User: A tryptophan in a loop stands out at this site on an AMP-dependent synthetase/ligase domain-containing protein from Pentapetalae. How does this nanobody meet it?

Target: MILSGENVEPSVIEEAAMRSSLIQQIVVIGQDQRRLGAIIVPNREEVSLEAKKLMSSSSSIQETEAVKKILREELRKWTWDCSFQVNGPVLVVEEAFTVDNGLMTPTMKVKRDQVSSLYRHQIEELYK

Starting nanobody: QVQLVESGGGLVQAGGSLRLSCAASGRSVSDYDVGWFRQAPGKERDIVAAIMAGSDSTYYADSVKGRFTISRDNAKNTVYLQMNSLKPEDTAVYYCNARLNDEDSSVKKDSWGQGTQVTVSS

Predicted structure:
């Protein structure tokens, strides 16, 4: 993956991020962009618990905003020691990547190019 | 540019406690995500604990969870690591790192301290 002329190994970042109990699956995005972003399938039950805590301590935050905020902090925490920061846009998706829907190999690896193609329009909107 | 100085290290018996300080100067430490790292001889530097800018939410490595507590004192411009129930495997040089939380750049903007030695005897 190329970010502003630099080679980025997205699998290293993705493996680090998945150590979080809040992240089920992640795809790092940002090919030819100046910032790395991510597509995240959250562990919904765990994220909902954290979102309730944030919503109860903040008088007006919506669940969608709370989930994004929680996941952005999780990325910062778990990828701290990676060569690049994922501090660009985050797309939260609820549908898991599976062999059956063509987004995962039988060896349980996410197909980056297929996921990026599926969400191409949303990715383009996020980077505008 | 923020400058960081660690202190509070030393020799302690297993089961003992130490409090490390990471004193910041040049800029307010509240603008940064701050992490404590450690490096034992011949090993890679590993994250131990972190405190996030703005939210003050915290992270702990599994090996220290329940024993170590990170905190921030903005009035003293200092981040602390309270280390309780110390074990010989906690022996390492401890470093603090301040990373600017900036959504406009993927380039790391890290400042590292010089480190403080912690030695835990059995």
């Amino acid at each position: 993956m190329i970010l502003s002329g630099e080679n980025v190994e997205p699998s290293v970042i993705e493996e680090a991020a998945m150590r979080s109990s809040l992240i089920q699956q992640i795809v790092v995005i940002g090919q030819d962009q100046r910032r790395l972003g991510a597509i995240i399938v959250p562990n919904r039950e765990e994220v909902s618990l954290e979102a309730k805590k944030l919503m109860s301590s903040s008088s007006s935050i919506q669940e969608t905003e709370a989930v994004k905020k929680i996941l952005r902090e999780e990325l910062r925490k778990w990828t701290w020691d990676c060569s690049f920061q994922v501090n660009g846009p985050v797309l939260v998706v609820e549908e898991a990547f599976t062999v059956d829907n063509g987004l995962m190999t039988p060896t349980m690896k996410v197909k980056r190019d297929q996921v990026s193609s599926l969400y191409r329009h949303q990715i383009e909107e996020l980077y505008k | 540019q923020v400058q960081l100085v660690e202190s509070g290290g030393g020799l302690v018996q297993a089961g003992g406690s130490l409090r490390l300080s990471c004193a910041a100067s040049g800029r307010s430490v509240s603008d940064y995500d701050v992490g404590w790292f450690r490096q034992a001889p011949g090993k890679e530097r590993d994250i131990v604990a972190a405190i996030m800018a703005g939210s003050d939410s915290t992270y702990y490595a599994d090996s220290v969870k329940g024993r170590f507590t990170i905190s921030r004192d903005n009035a003293k411009n200092t981040v602390y690591l309270q280390m309780n129930s110390l074990k010989p495997e906690d022996t390492a040089v401890y470093y603090c790192n301040a990373r600017l939380n900036d959504e406009d750049s993927s380039v790391k903007k890290d400042s590292w301290g010089q480190g403080t030695q912690v030695t835990v005897s059995s």

Advisor: Numbering each chain sequentially, the target's Trp80 lies against the binder's Asp33, Phe37, Ile47, Ala50, Met52, Asn97 and Arg99. CDR2 faces the target helix bearing Glu73, Arg76 and Lys77, while CDR3 reaches its loops around Arg35 and Gln85. All structures and binding outcomes here are computed, not measured.

User: Is the binder mutant with threonine 58 to tyrosine, glutamate 103 to leucine and serine 106 to tyrosine a gain, a loss or neutral?

Advisor: A predicted loss, with no reliable pose. Binder Ser106 hydrogen-bonds to the target's Leu36, Gln85 and Asn87, where tyrosine may be too bulky, though the other substitutions could contribute. The start remains the incumbent, the best so far.

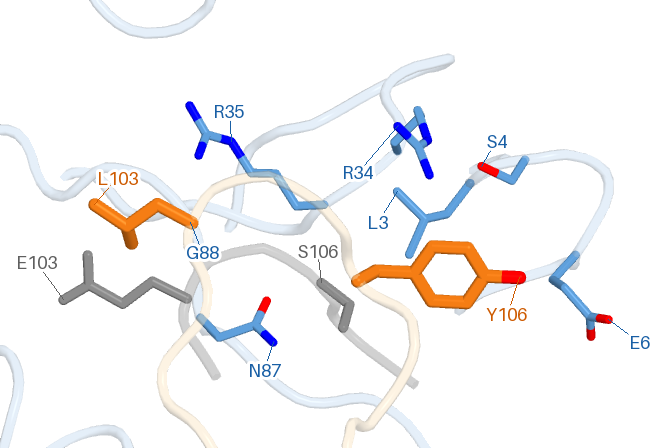
Serine 106 to tyrosine and glutamate 103 to leucine near target Arg35 and Asn87, with old side chains gray, new ones orange and target residues blue. These views use one predicted model apiece and draw its polar contacts as dashes; the text goes by what most predictions agree on, which may be fewer bonds.

User: Would you keep or drop methionine 52 to phenylalanine with aspartate 104 to glycine?

Advisor: Either way; predicted binding hardly shifts, so the incumbent stays. Binder position 52 trades the target's Lys77 and Trp80 for Glu73, while Gly104 adds a backbone hydrogen bond to target Arg34.

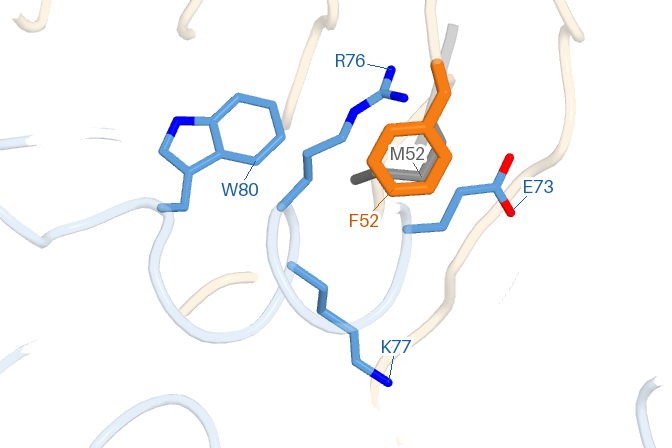
Methionine 52 to phenylalanine beside target Glu73, Arg76, Lys77 and Trp80.

User: Is methionine 52 to phenylalanine with arginine 99 to isoleucine and valine 107 to alanine an upgrade?

Advisor: Yes, a predicted upgrade, and the new incumbent. Binder Phe52 rests on target Glu73 and Arg76. Ile99 gives up arginine's hydrogen bond to target Trp80 but still packs there, and Ala107 finds target Phe84. Compact nonpolar side chains plausibly suit these aromatics, though the credit cannot be divided.

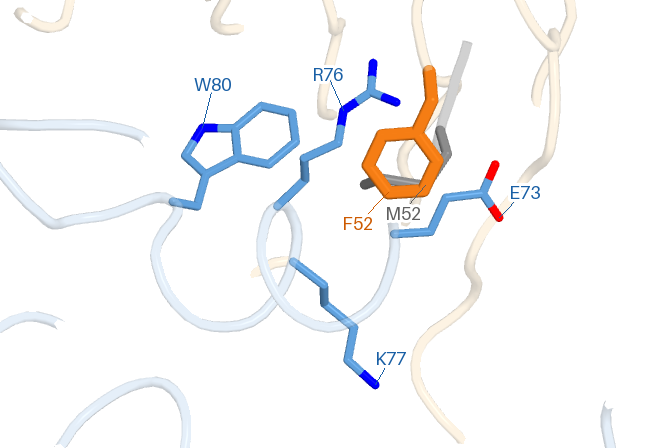
Methionine 52 to phenylalanine amid target Glu73, Arg76, Lys77 and Trp80.

User: Does phenylalanine 52 to glutamine with alanine 53 to proline and glutamate 103 to aspartate weaken or strengthen the grip?

Advisor: It greatly weakens the predicted grip, and no convincing pose emerges. Glutamine removes the binder's ring from the target helix, and proline may disturb the backbone hydrogen bond from binder Ala53 to target Arg76.

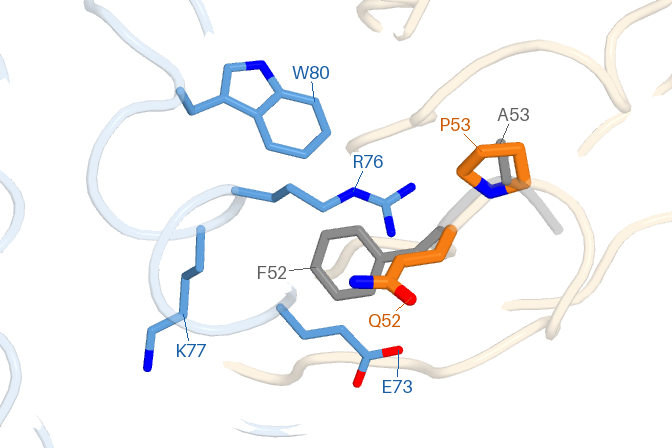
Phenylalanine 52 to glutamine and alanine 53 to proline, overlaid on the earlier pose by target Glu73 and Arg76.

User: Does binding survive serine 105 to aspartate intact?

Advisor: Yes, and it is predicted to improve, so this mutant takes over. The backbone hydrogen bond to target Asn87 is unchanged. The added negative charge may complement the target's nearby Arg34 and Arg35, although no salt bridge appears.

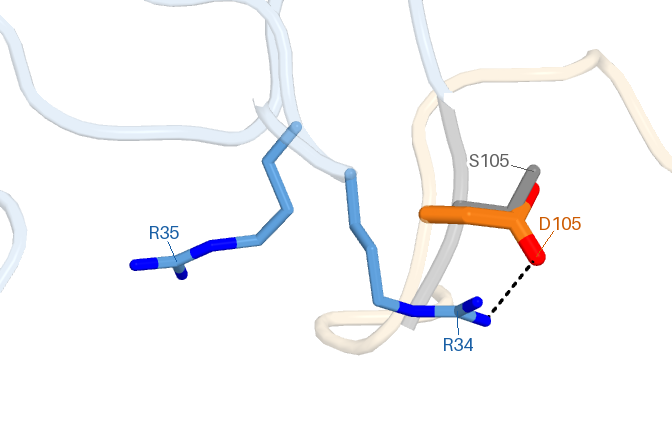
Serine 105 to aspartate near target Arg34 and Arg35.

User: Does isoleucine 99 to arginine with aspartate 104 to histidine and lysine 109 to aspartate help or hurt?

Advisor: It hurts badly in the prediction. The pose shifts: binder Arg99 hydrogen-bonds to target Gln85 but no longer packs against Trp80, and His104 loses the backbone bond to target Arg34. Binder Asn97 also lets go of the tryptophan.

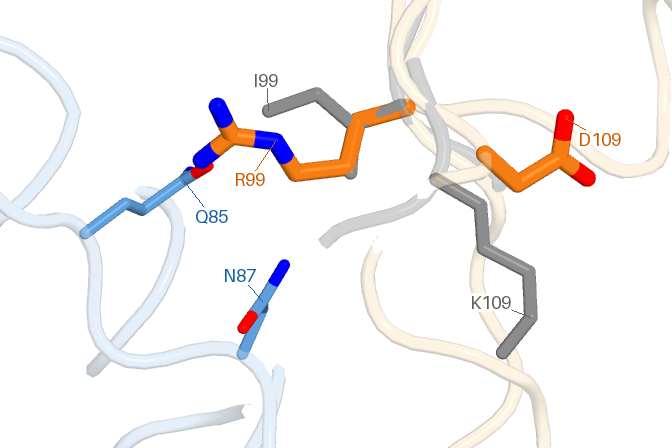
Isoleucine 99 to arginine and lysine 109 to aspartate near target Gln85 and Asn87, with the old binder overlaid on the new pose.

User: How would you label serine 106 to alanine: gain, loss or neutral?

Advisor: A computed loss. Alanine keeps the backbone pairing with target Arg34 and Gln85, but the hydroxyl's bonds to the target's Asn87 and its Leu36 and Gln85 backbone vanish. This spot seems to want a small hydrogen-bonding side chain.

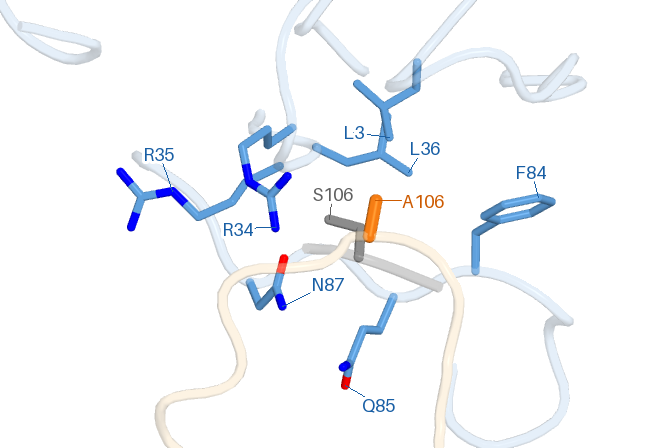
Serine 106 to alanine among target Leu36, Gln85 and Asn87.

User: Keep or drop valine 34 to asparagine with glycine 35 to arginine and alanine 107 to phenylalanine?

Advisor: Drop it; predicted binding suffers greatly, with no dependable pose. Binder Val34 and Gly35 only graze target Trp80, and Ala107 sits against target Phe84. Arginine and phenylalanine may simply overcrowd these places.

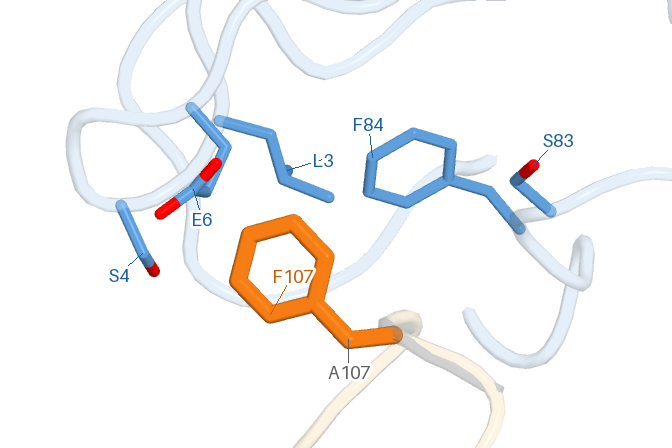
Alanine 107 to phenylalanine near target Leu3, Ser83 and Phe84.

User: Is glycine 35 to phenylalanine with tyrosine 59 to asparagine and aspartate 102 to tyrosine an upgrade?

Advisor: No, a steep predicted downgrade, and the placement is uncertain. The binder loses the Tyr59 ring that lies on target Lys77, and adds bulk both beside target Trp80 and where its backbone bonds to target Asn87. Any of these could be responsible.

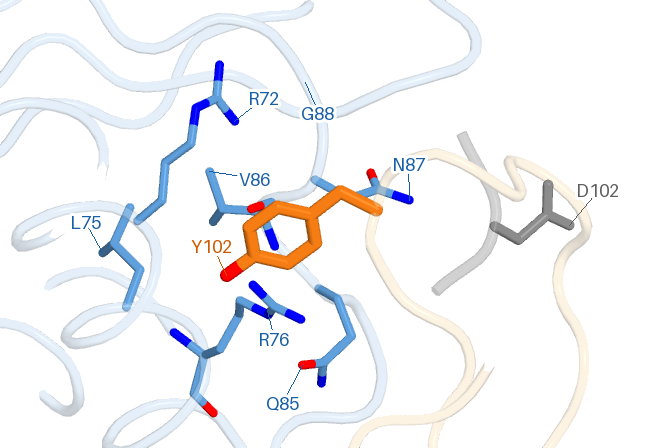
Aspartate 102 to tyrosine, overlaid on the earlier pose near target Arg76 and Asn87.

User: Does phenylalanine 52 to methionine with isoleucine 99 to lysine loosen or tighten the hold?

Advisor: It loosens the modelled hold sharply. The incumbent's Phe52 spans target Glu73, Arg76, Lys77 and Trp80, whereas methionine reaches only Trp80. Binder Lys99 loses the packing on target Gln85 and may be repelled by the basic helix.

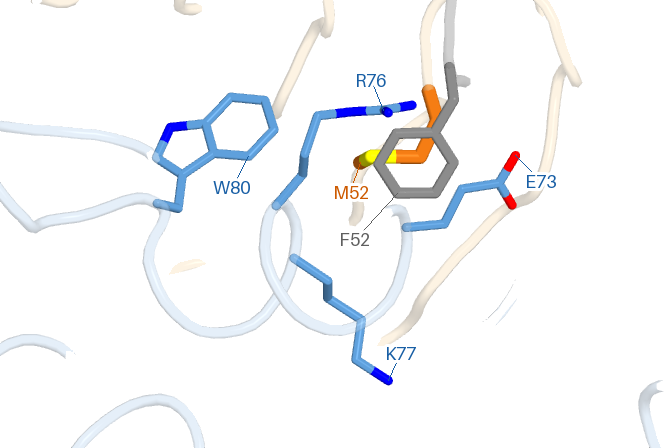
Phenylalanine 52 to methionine by target Glu73, Arg76, Lys77 and Trp80.

User: Does binding come through asparagine 101 to arginine intact?

Advisor: Yes, intact by prediction, and the incumbent stands. Binder Arg101 packs against target Arg76 and hydrogen-bonds to target Gln85, but repulsion between the arginines may cancel the benefit.

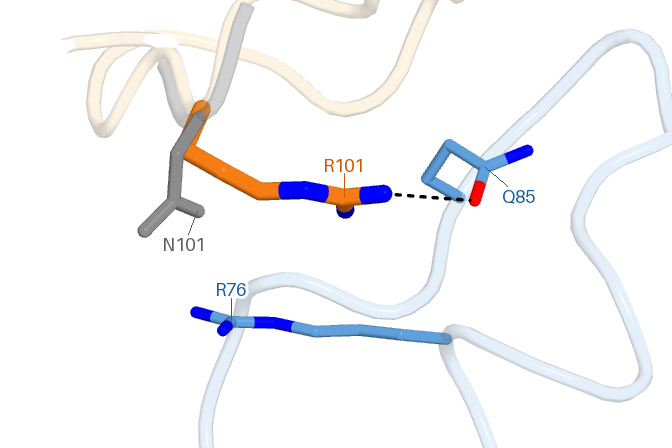
Asparagine 101 to arginine near target Arg76 and Gln85.

User: Does aspartate 33 to tryptophan with tyrosine 59 to asparagine and aspartate 104 to histidine help or hurt?

Advisor: It is predicted to hurt severely, leaving no trustworthy pose. Tryptophan cannot replace binder Asp33's salt bridge with target Arg76. The other substitutions remove the ring on target Lys77 and an acid near target Arg34, so blame is unresolved.

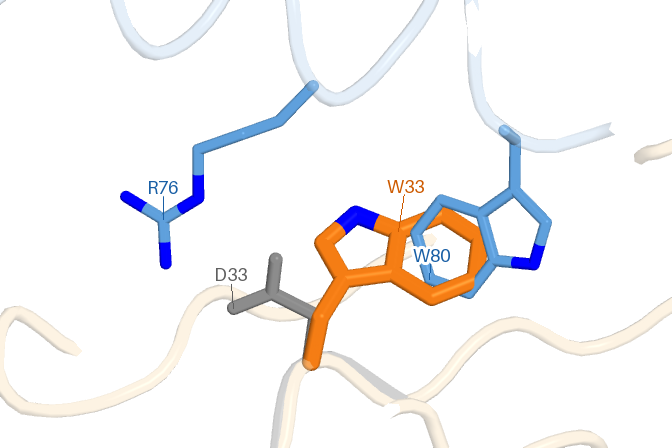
Aspartate 33 to tryptophan, overlaid on the earlier pose beside target Arg76 and Trp80.

User: Gain, loss or neutral for alanine 107 to leucine?

Advisor: A large predicted loss. Although bigger, leucine only brushes target Phe84, and the binder's backbone bonds from Ala53 to target Arg76 and Asp102 to target Asn87 disappear. Bulk here probably unseats CDR3.

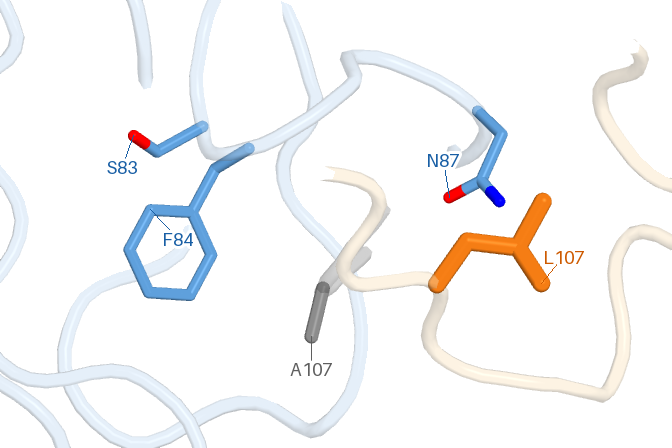
Alanine 107 to leucine near target Ser83, Phe84 and Asn87.

User: Would you keep asparagine 101 to valine with lysine 109 to leucine?

Advisor: Keep it; predicted binding improves, making it the incumbent. Binder Val101 merely skims target Arg76 and Asn87, and Leu109 makes no lasting contact. Binder Asp33 and Ile99 gain packing on target Arg76, but other contacts are lost, so the cause is unclear.

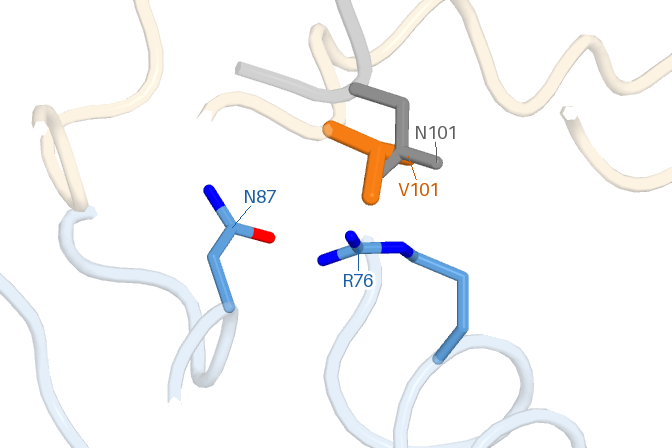
Asparagine 101 to valine near target Arg76 and Asn87.

User: Is valine 34 to aspartate with phenylalanine 52 to tyrosine and aspartate 105 to arginine an upgrade?

Advisor: No, a major predicted downgrade, without a credible pose. Binder Arg105 brings positive charge toward the target's Arg34 and Arg35, Tyr52 adds a hydroxyl against the target helix, and the binder's new Asp34 may bury a charge in its own fold. Each is a plausible cause.

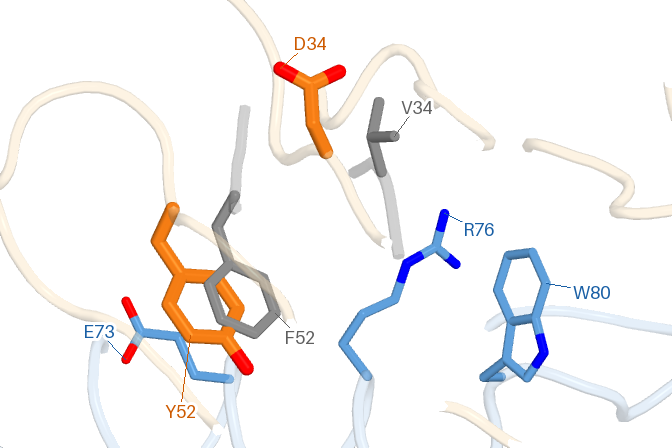
Phenylalanine 52 to tyrosine and valine 34 to aspartate near target Glu73, Arg76 and Trp80.

User: Does aspartate 104 to glycine with leucine 109 to lysine and aspartate 110 to glutamate weaken or strengthen the grip?

Advisor: It strengthens the predicted grip, and this mutant becomes the incumbent. Binder Gly104 forms a backbone hydrogen bond to target Arg35, and Phe52 moves from target Arg76 onto Lys77 and Trp80. Binder positions 109 and 110 make little or no contact. Glycine's flexibility may help, but it was part of a neutral mutant earlier.

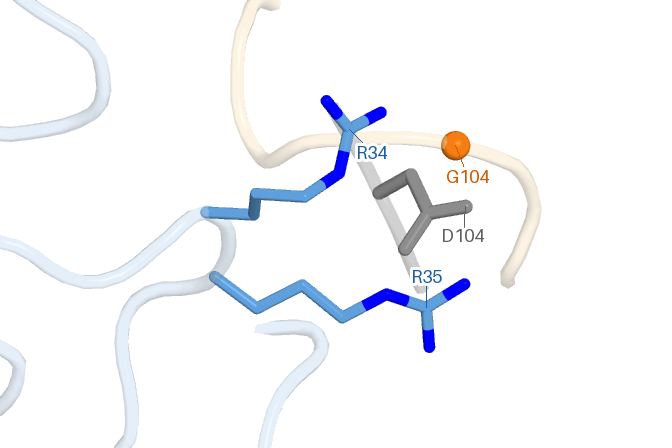
Aspartate 104 to glycine beside target Arg34 and Arg35.

User: Does binding survive leucine 100 to valine?

Advisor: No, it is predicted to weaken greatly. Both side chains scarcely reach target Gln85, so contacts do not explain it. Leucine may support the shape of CDR3.

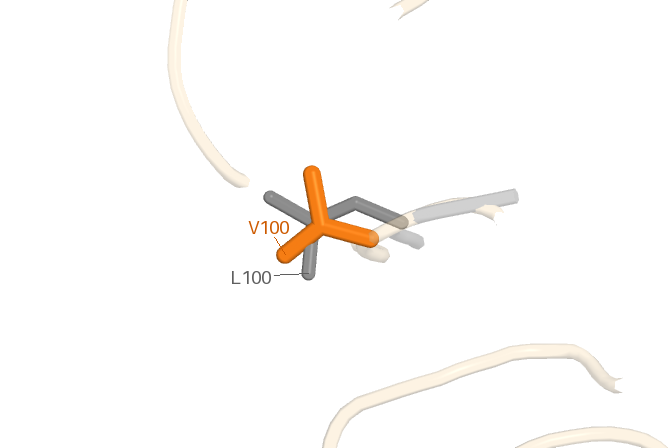
Leucine 100 to valine, with no target residue close enough to show.

User: Which design comes out best, and what does this target want?

Advisor: The best carries Phe52, Ile99, Val101, Gly104, Asp105, Ala107 and Glu110. It is predicted to bind far better than the start, with a confidently modelled interface.

Final nanobody: QVQLVESGGGLVQAGGSLRLSCAASGRSVSDYDVGWFRQAPGKERDIVAAIFAGSDSTYYADSVKGRFTISRDNAKNTVYLQMNSLKPEDTAVYYCNAILVDEGDSAKKESWGQGTQVTVSS

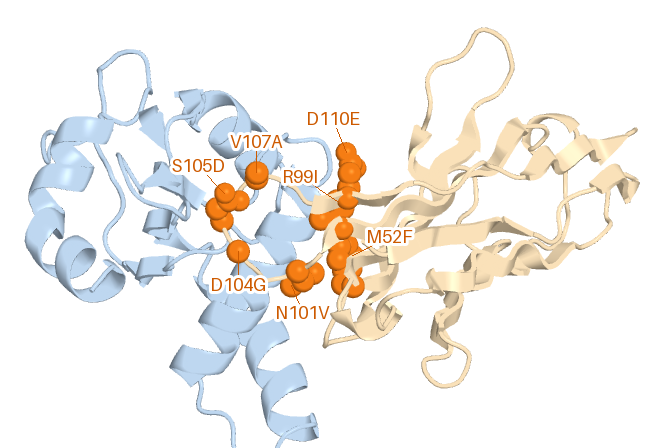
The final complex, target pale blue and binder pale orange, with side chains changed from the start as orange spheres.

The predictions favor surrounding target Trp80 with the binder's nonpolar Phe37, Ala50, Phe52 and Ile99, plus a hydrogen bond from Asn97. Along the target helix, binder Asp33 pairs with Arg76, Tyr59 lies on Lys77, and Ser55 and Ser57 bond to Glu73, though none of these is tested alone.

The clearest evidence is in the binder's CDR3: leucine at 100, aspartate at 105 near the target's arginines, serine at 106 for its hydrogen bonds, and tiny alanine at 107. The predictions disfavor valine at 100, losing the hydroxyl at 106 and bulk at 107. Less certainly, because those substitutions come in groups, they advise against enlarging binder Gly35, replacing Phe52, or putting positive charge at 99 or 105.